The target was a DUF2383 domain-containing protein from Methanosarcina.

Target sequence: MTEDMDRIALEGQIKNIQTLIELDEEDIKGYTEDLATQNITEGPHYDETMEIIREKKIHLGELYKKLEILKDETLSSKERILRSLRVC

Starting minibinder: DELDEDEELLKEMLEELKEILRLMLDDWKDDFKREKNLYERYRRYWKATGGDEDVEERERRAEERLEKRYKEGGRDFKQAYQYVDDLIEELKQ

Here is the predicted structure of the unmutated complex.
Amino acid sequence: MTEDMDRIALEGQIKNIQTLIELDEEDIKGYTEDLATQNITEGPHYDETMEIIREKKIHLGELYKKLEILKDETLSSKERILRSLRVC
Amino acid sequence: DELDEDEELLKEMLEELKEILRLMLDDWKDDFKREKNLYERYRRYWKATGGDEDVEERERRAEERLEKRYKEGGRDFKQAYQYVDDLIEELKQ
């Protein structure tokens, strides 16, 4: 009973993480292309966009670490969830 | 006696599951707030510069995906949490 609920919770967390990864990857690419299309290479707009890209790259790294833990078949579903929640 | 011990073990297991669900919901809310803040910051600068219509539509669709995933995940975790909480309360009676 609790094993099945742990597995359902695990699968939900994986879907959440995968959606966020896809969004971050698409945004990083799109924001980079936006700067190039508008020929923005310096200034407050450039600085803010590059900062947003940097923040998404940091988040993306965290998400990949979480996903690696969630897919680790040597761990129970509960342990996968709990360890993934500790990633900074 | 033996039945009381089994009930107490079940309550402990359900309390642990409830805590895990709460932690997952909190983590999901934090991720959602983080992404939403970044979308708002990006829109602020592009809107102020007369933003490209294709960029605005792309961002609108991305935010819709984020919102949809958030609503689906949040609803599921809240329903599971309430179900577990109801079971715990039944065991106390």

All structures and binding outcomes here came from computational prediction, and none was measured in an assay.

The first design was Y45I/E64R/G73R. Binder Y45, in helix 1, had rested against target P44, H45 and E48. In helix 2, E64 had no steady contact and G73 only grazed target N16. Predicted affinity rose, and this became the parent sequence. I45 still packed on target H45 and E48, while R73 reached target K15 and hydrogen-bonded to N16. R64 stayed clear. The added reach at 73 or a better fit at 45 may have helped, but the edits were not separated.

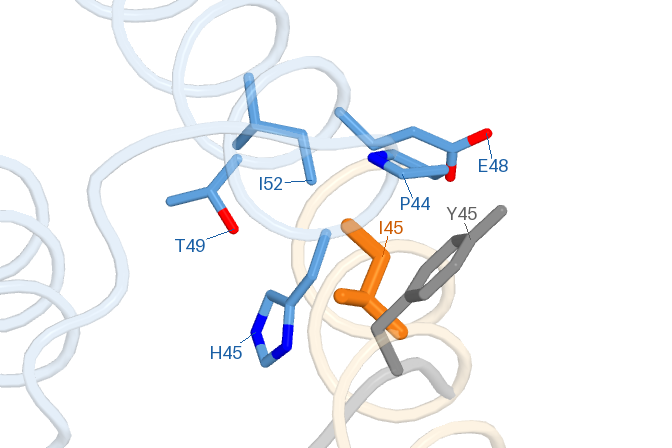
Y45I beside target P44, H45 and E48, with the old side chain gray, the new one orange and target residues blue. Dashes in these pictures mark polar contacts in a single prediction; some don't hold up in repeat predictions, and the text doesn't count them.

E16D shortened a helix 1 glutamate that packed on target K78 and formed a salt bridge with it. The edit was predicted to be neutral and was not kept. D16 retained the bridge without the packing, suggesting that the extra carbon contributed little.

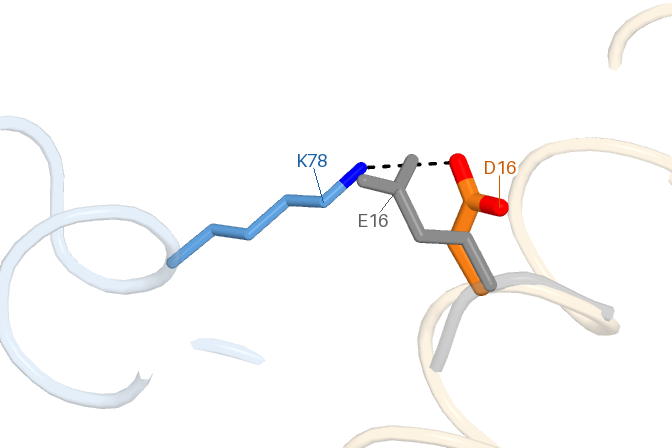
E16D beside target K78.

Next came L23I/D27E/R73Q. Binder L23 had brushed target L82 and L85, binder D27 had paired with target K66 and touched L85, and R73 lay against target K15 and N16. Predicted affinity held level, so the parent sequence stayed. I23 packed on target L85, E27 preserved the aspartate's contacts, and Q73 touched N16 without a hydrogen bond. Small gains and losses may have cancelled.

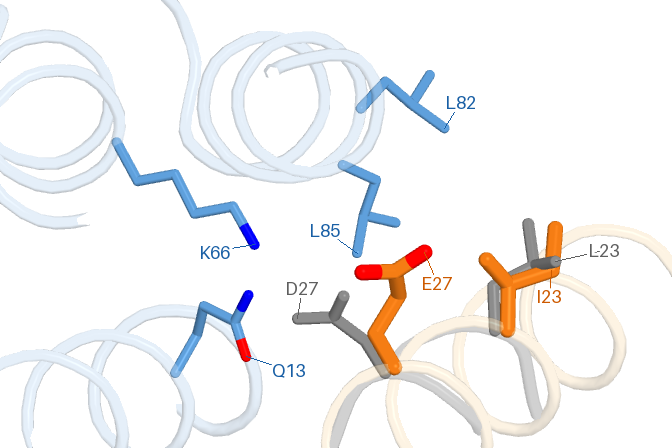
D27E and L23I near target K66, L82 and L85.

W46H replaced a helix 1 tryptophan lying against target D34, Q38 and H45. No change in binding was predicted, and the edit was dropped. The histidine made no steady contact, though binder R41 and R65 gained salt bridges to target E48 and E22. Either these compensated or the large ring had mattered little.

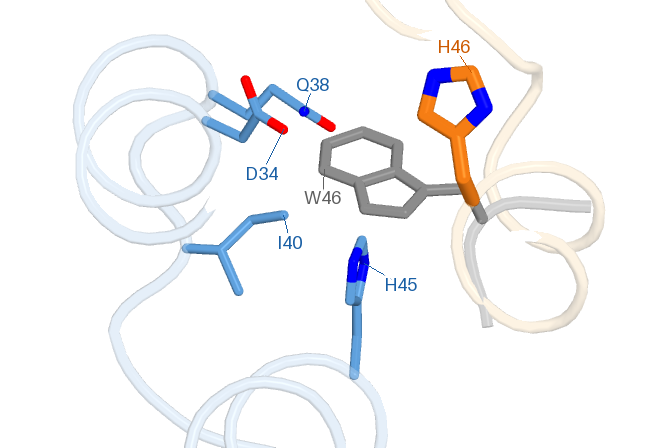
W46H near target D34, Q38 and H45.

A62K lengthened a helix 2 residue that had no lasting contact with the target. It was predicted to improve binding and joined the parent sequence. K62 formed a salt bridge with target D27, and binder E59 no longer sat close to that same acid. The lysine probably supplied a positive partner where like charges had faced each other.

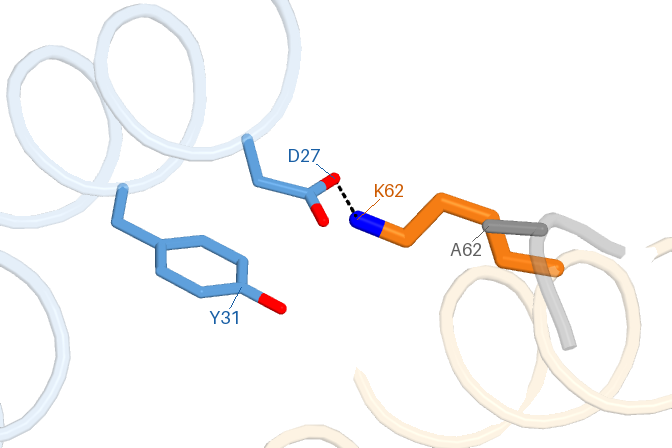
A62K beside target D27 and Y31.

In W28F/E59K/L66Q, binder W28 had packed on target N16 and L20, E59 had touched and hydrogen-bonded to target Y31, and L66 had skimmed target L23. The design was expected to be a much weaker binder and was discarded. F28 kept both packing partners and Q66 hydrogen-bonded to target D27, but K59 lost Y31. Binder Y39 also lost its bond to target D27. Disruption of this polar cluster was a plausible cause, although no edit was isolated.

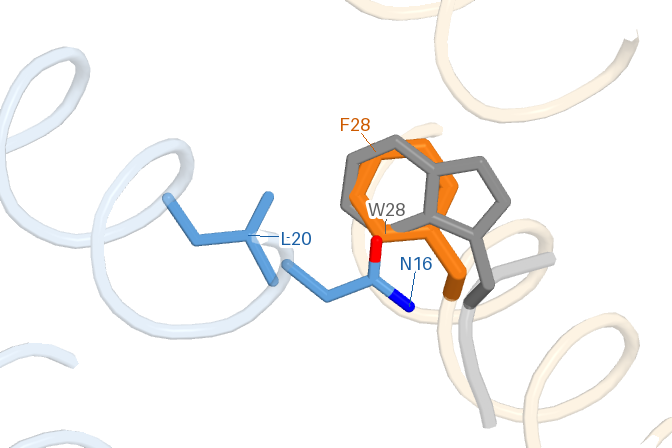
W28F against target N16 and L20.

L17Q/R41Q/K62E changed a leucine resting on target M5, an arginine that touched target I52 and paired with E55, and the lysine paired with target D27. Predicted affinity fell sharply, and the parent sequence stood. The model could not place this binder with confidence, so its contacts were unknown. Making a hydrophobic contact polar, removing a charge and turning an attraction into a likely repulsion could each have contributed.

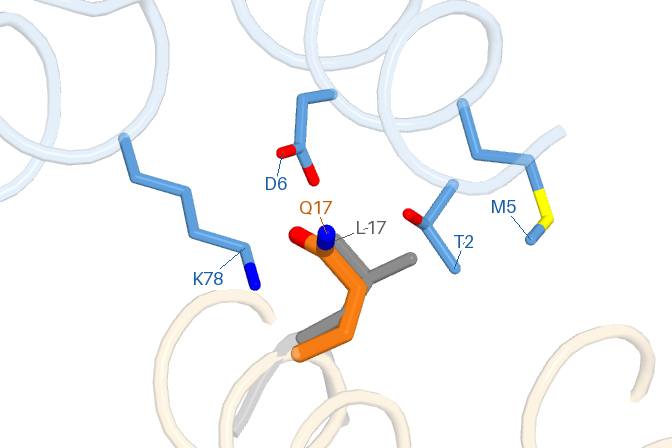
L17Q laid onto the earlier design's pose, near target T2, M5, D6 and K78.

L9A trimmed a helix 1 leucine that had no steady target contact. Predicted affinity was essentially unchanged, and the edit was left out. The alanine also stayed off the target, consistent with a position outside the interface.

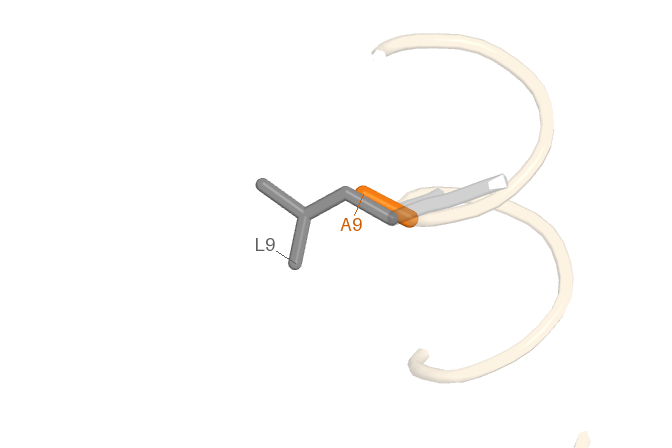
L9A, with no target residue close enough to draw.

D4S removed a charge near the binder's N-terminus, from a residue with no regular target partner. This was predicted to be neutral and was not retained. The serine found no partner either, so the charge was probably too remote to matter.

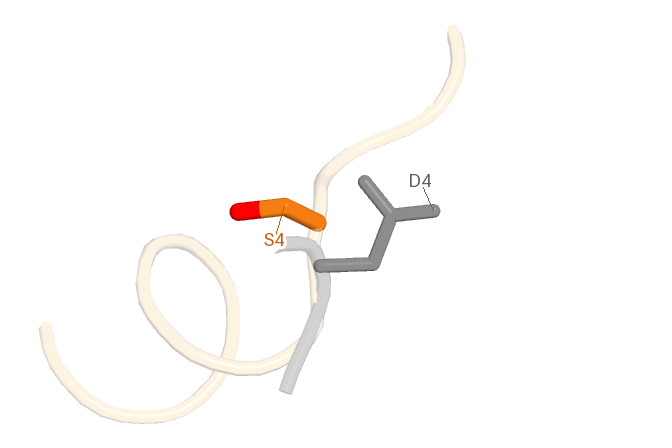
D4S, with no target residue near enough to show.

I45E put an acid in place of the binder isoleucine lying on target H45 and E48. It was predicted to be strongly deleterious and was rejected. The pose shifted, E45 made no steady contact, and binder T49 lost its hydrogen bond to target H45. Tyrosine and isoleucine had both packed here, whereas glutamate was probably repelled by target E48 and costly to shield from water.

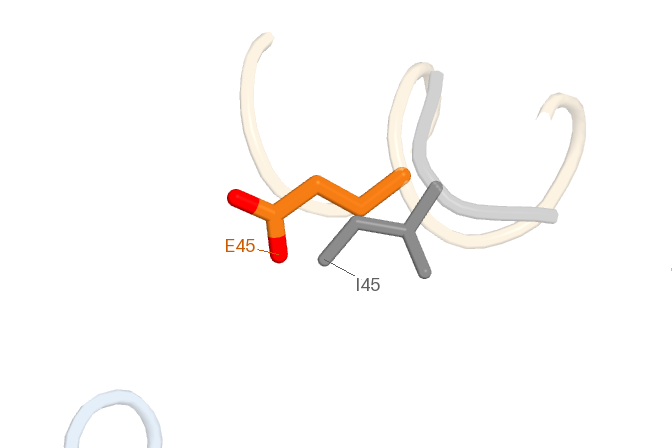
I45E, with the old binder laid onto the new pose and no target residue close enough to draw.

D1S/F77M/A80L altered the binder's first residue and two positions in helix 2. Neither D1 nor A80 had a steady contact, and F77 only just reached target N16. The design was expected to be a stronger binder and became the parent sequence. M77 settled on target A9 and L80 on target M5, I8 and A9, while S1 remained free. Covering this hydrophobic patch on the target's first helix was the likely benefit, though the share of each edit was unknown.

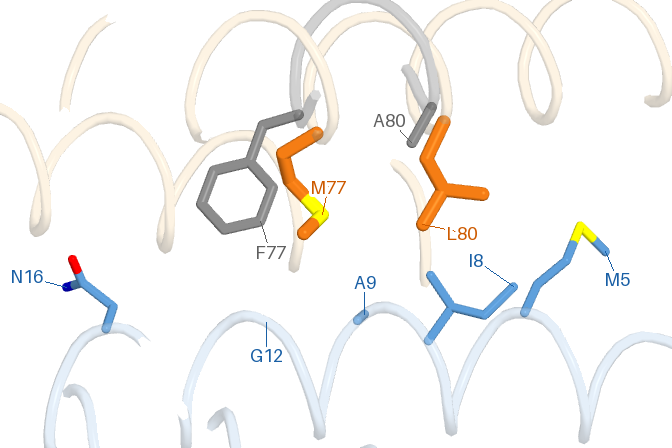
A80L and F77M near target M5, I8, A9 and N16.

E35A/R58K/E59L involved three charged binder residues. E35 had paired with target K56 and hydrogen-bonded to H59, despite lying near the target acids D24 and D27. R58 had paired with target D34, and E59 had bonded to target Y31. The edits were predicted to impair binding and were not adopted. K58 kept the salt bridge, but A35 and L59 made no steady contacts. The lost polar interactions apparently outweighed any relief from repulsion.

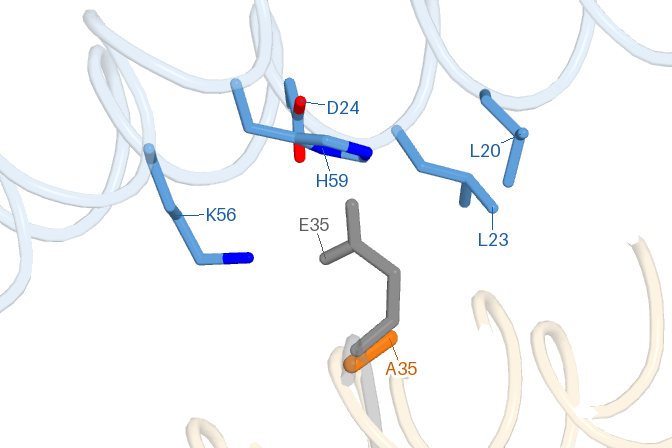
E35A near target D24, K56 and H59.

In E59V/R73Y/L80G, binder E59 had held target Y31, R73 had touched target K15 and by now hydrogen-bonded to T19, and L80 had covered target M5, I8 and A9. Predicted affinity fell, leaving the parent sequence in place. Y73 packed on target G12 and N16, but V59 and G80 had no steady partners. Glycine probably uncovered the hydrophobic patch and may have loosened helix 2, although the loss at 59 could also explain the result.

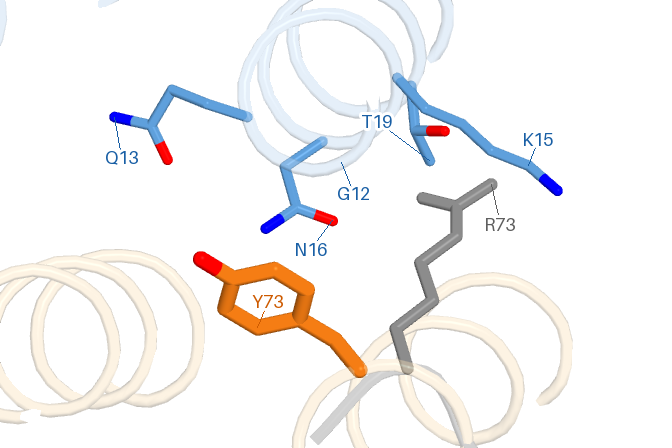
R73Y near target G12, K15, N16 and T19.

L17W/I20Y/W28H edited helix 1. Binder L17 had touched target M5, I20 had nestled against target K78, I81 and L82, and W28 now lay on target G12 and N16, with a hydrogen bond to Q13. This design was expected to be a weaker binder and was set aside. W17 spread over target M5, D6, A9 and I81, but Y20 lost I81 and H28 scarcely reached N16. Binder M13 also lost a backbone hydrogen bond with target K78. The bulky rings may have disturbed the fit while histidine left a gap.

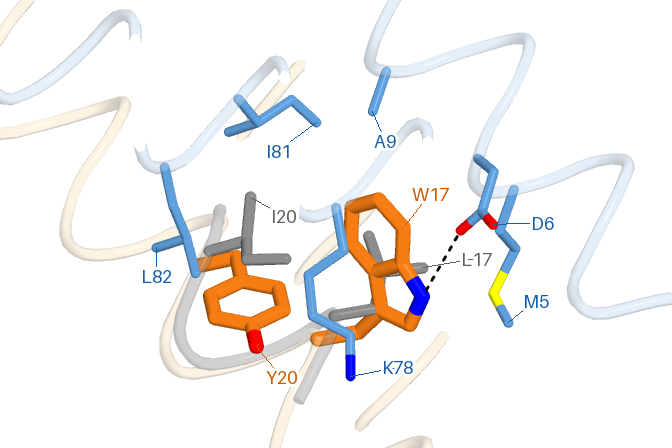
L17W and I20Y among target M5, D6, A9, K78, I81 and L82.

Y39V/I45T/E59F replaced the binder tyrosine hydrogen-bonded to target D27, the isoleucine on target H45 and E48, and the glutamate bonded to target Y31. The combination was predicted to be deleterious and was not carried forward. T45 kept its packing, but V39 merely grazed target Y31 and F59 had no steady contact. The missing hydrogen bonds were a likely cause. Every replacement of E59 had lost Y31 and lowered predicted affinity, though always alongside other edits.

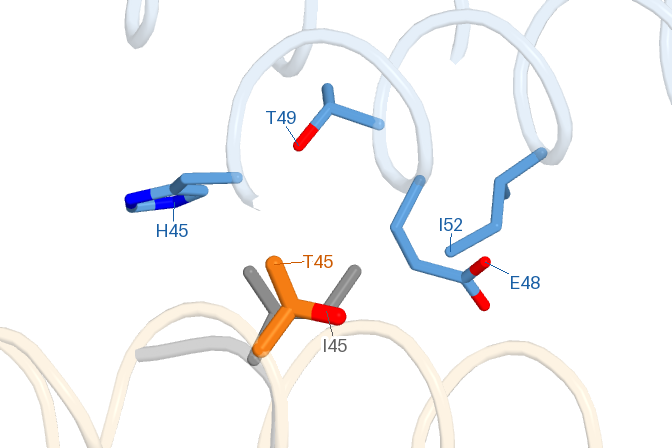
I45T beside target H45 and E48.

In D31N/L38Q/L87F, binder D31 had touched target L20 and hydrogen-bonded to H59, L38 had lain across target I52, E55 and K56, and L87 had touched target M5. Predicted affinity stayed about the same, and so did the parent sequence. N31 preserved both interactions, Q38 hydrogen-bonded to target E55 and K56, and F87 additionally reached target M1. These gains may have been offset by lost salt bridges to target E62 and K66.

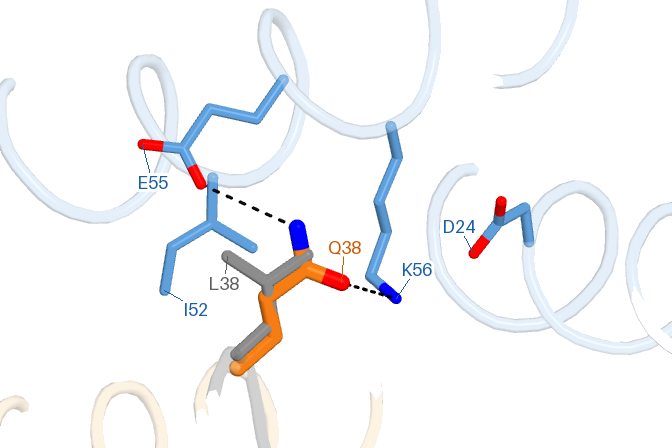
L38Q near target I52, E55 and K56.

The best design overall carried D1S/Y45I/A62K/E64R/G73R/F77M/A80L. It had a confidently modelled interface and was expected to be a much stronger binder than the starting sequence.

Final sequence: SELDEDEELLKEMLEELKEILRLMLDDWKDDFKREKNLYERYRRIWKATGGDEDVEERERRKERRLEKRYKERGRDMKQLYQYVDDLIEELKQ

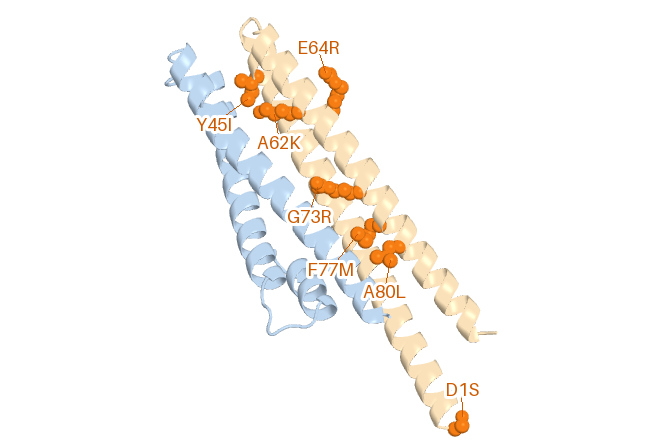
The final complex, with the target pale blue, the binder pale orange and side chains that differ from the start shown as orange spheres.

The predictions favored hydrophobic cover for target M5, I8, A9, I81 and L82, supplied by binder L17, I20, M24, M77 and L80, with a large aromatic at 28 beside target N16. On the target's polar surface they favored matched partners: binder K62 and Y39 for target D27, E59 for target Y31, E35 for target K56 and H59, and positive residues at 41 and 58 for target E55 and D34. Binder position 45 suited an uncharged side chain, such as isoleucine, packed on target H45 and E48. The clearest single-edit evidence was for lysine at 62 and against glutamate at 45, while most other preferences rested on combined edits. Binder positions 4, 9, 16 and 46 tolerated the changes tried. The predictions argued against placing acids at 45 or 62, stripping hydrogen-bonding groups from 35, 39 and 59, shrinking 80 to glycine, and adding bulky rings at 17 and 20 while shrinking 28.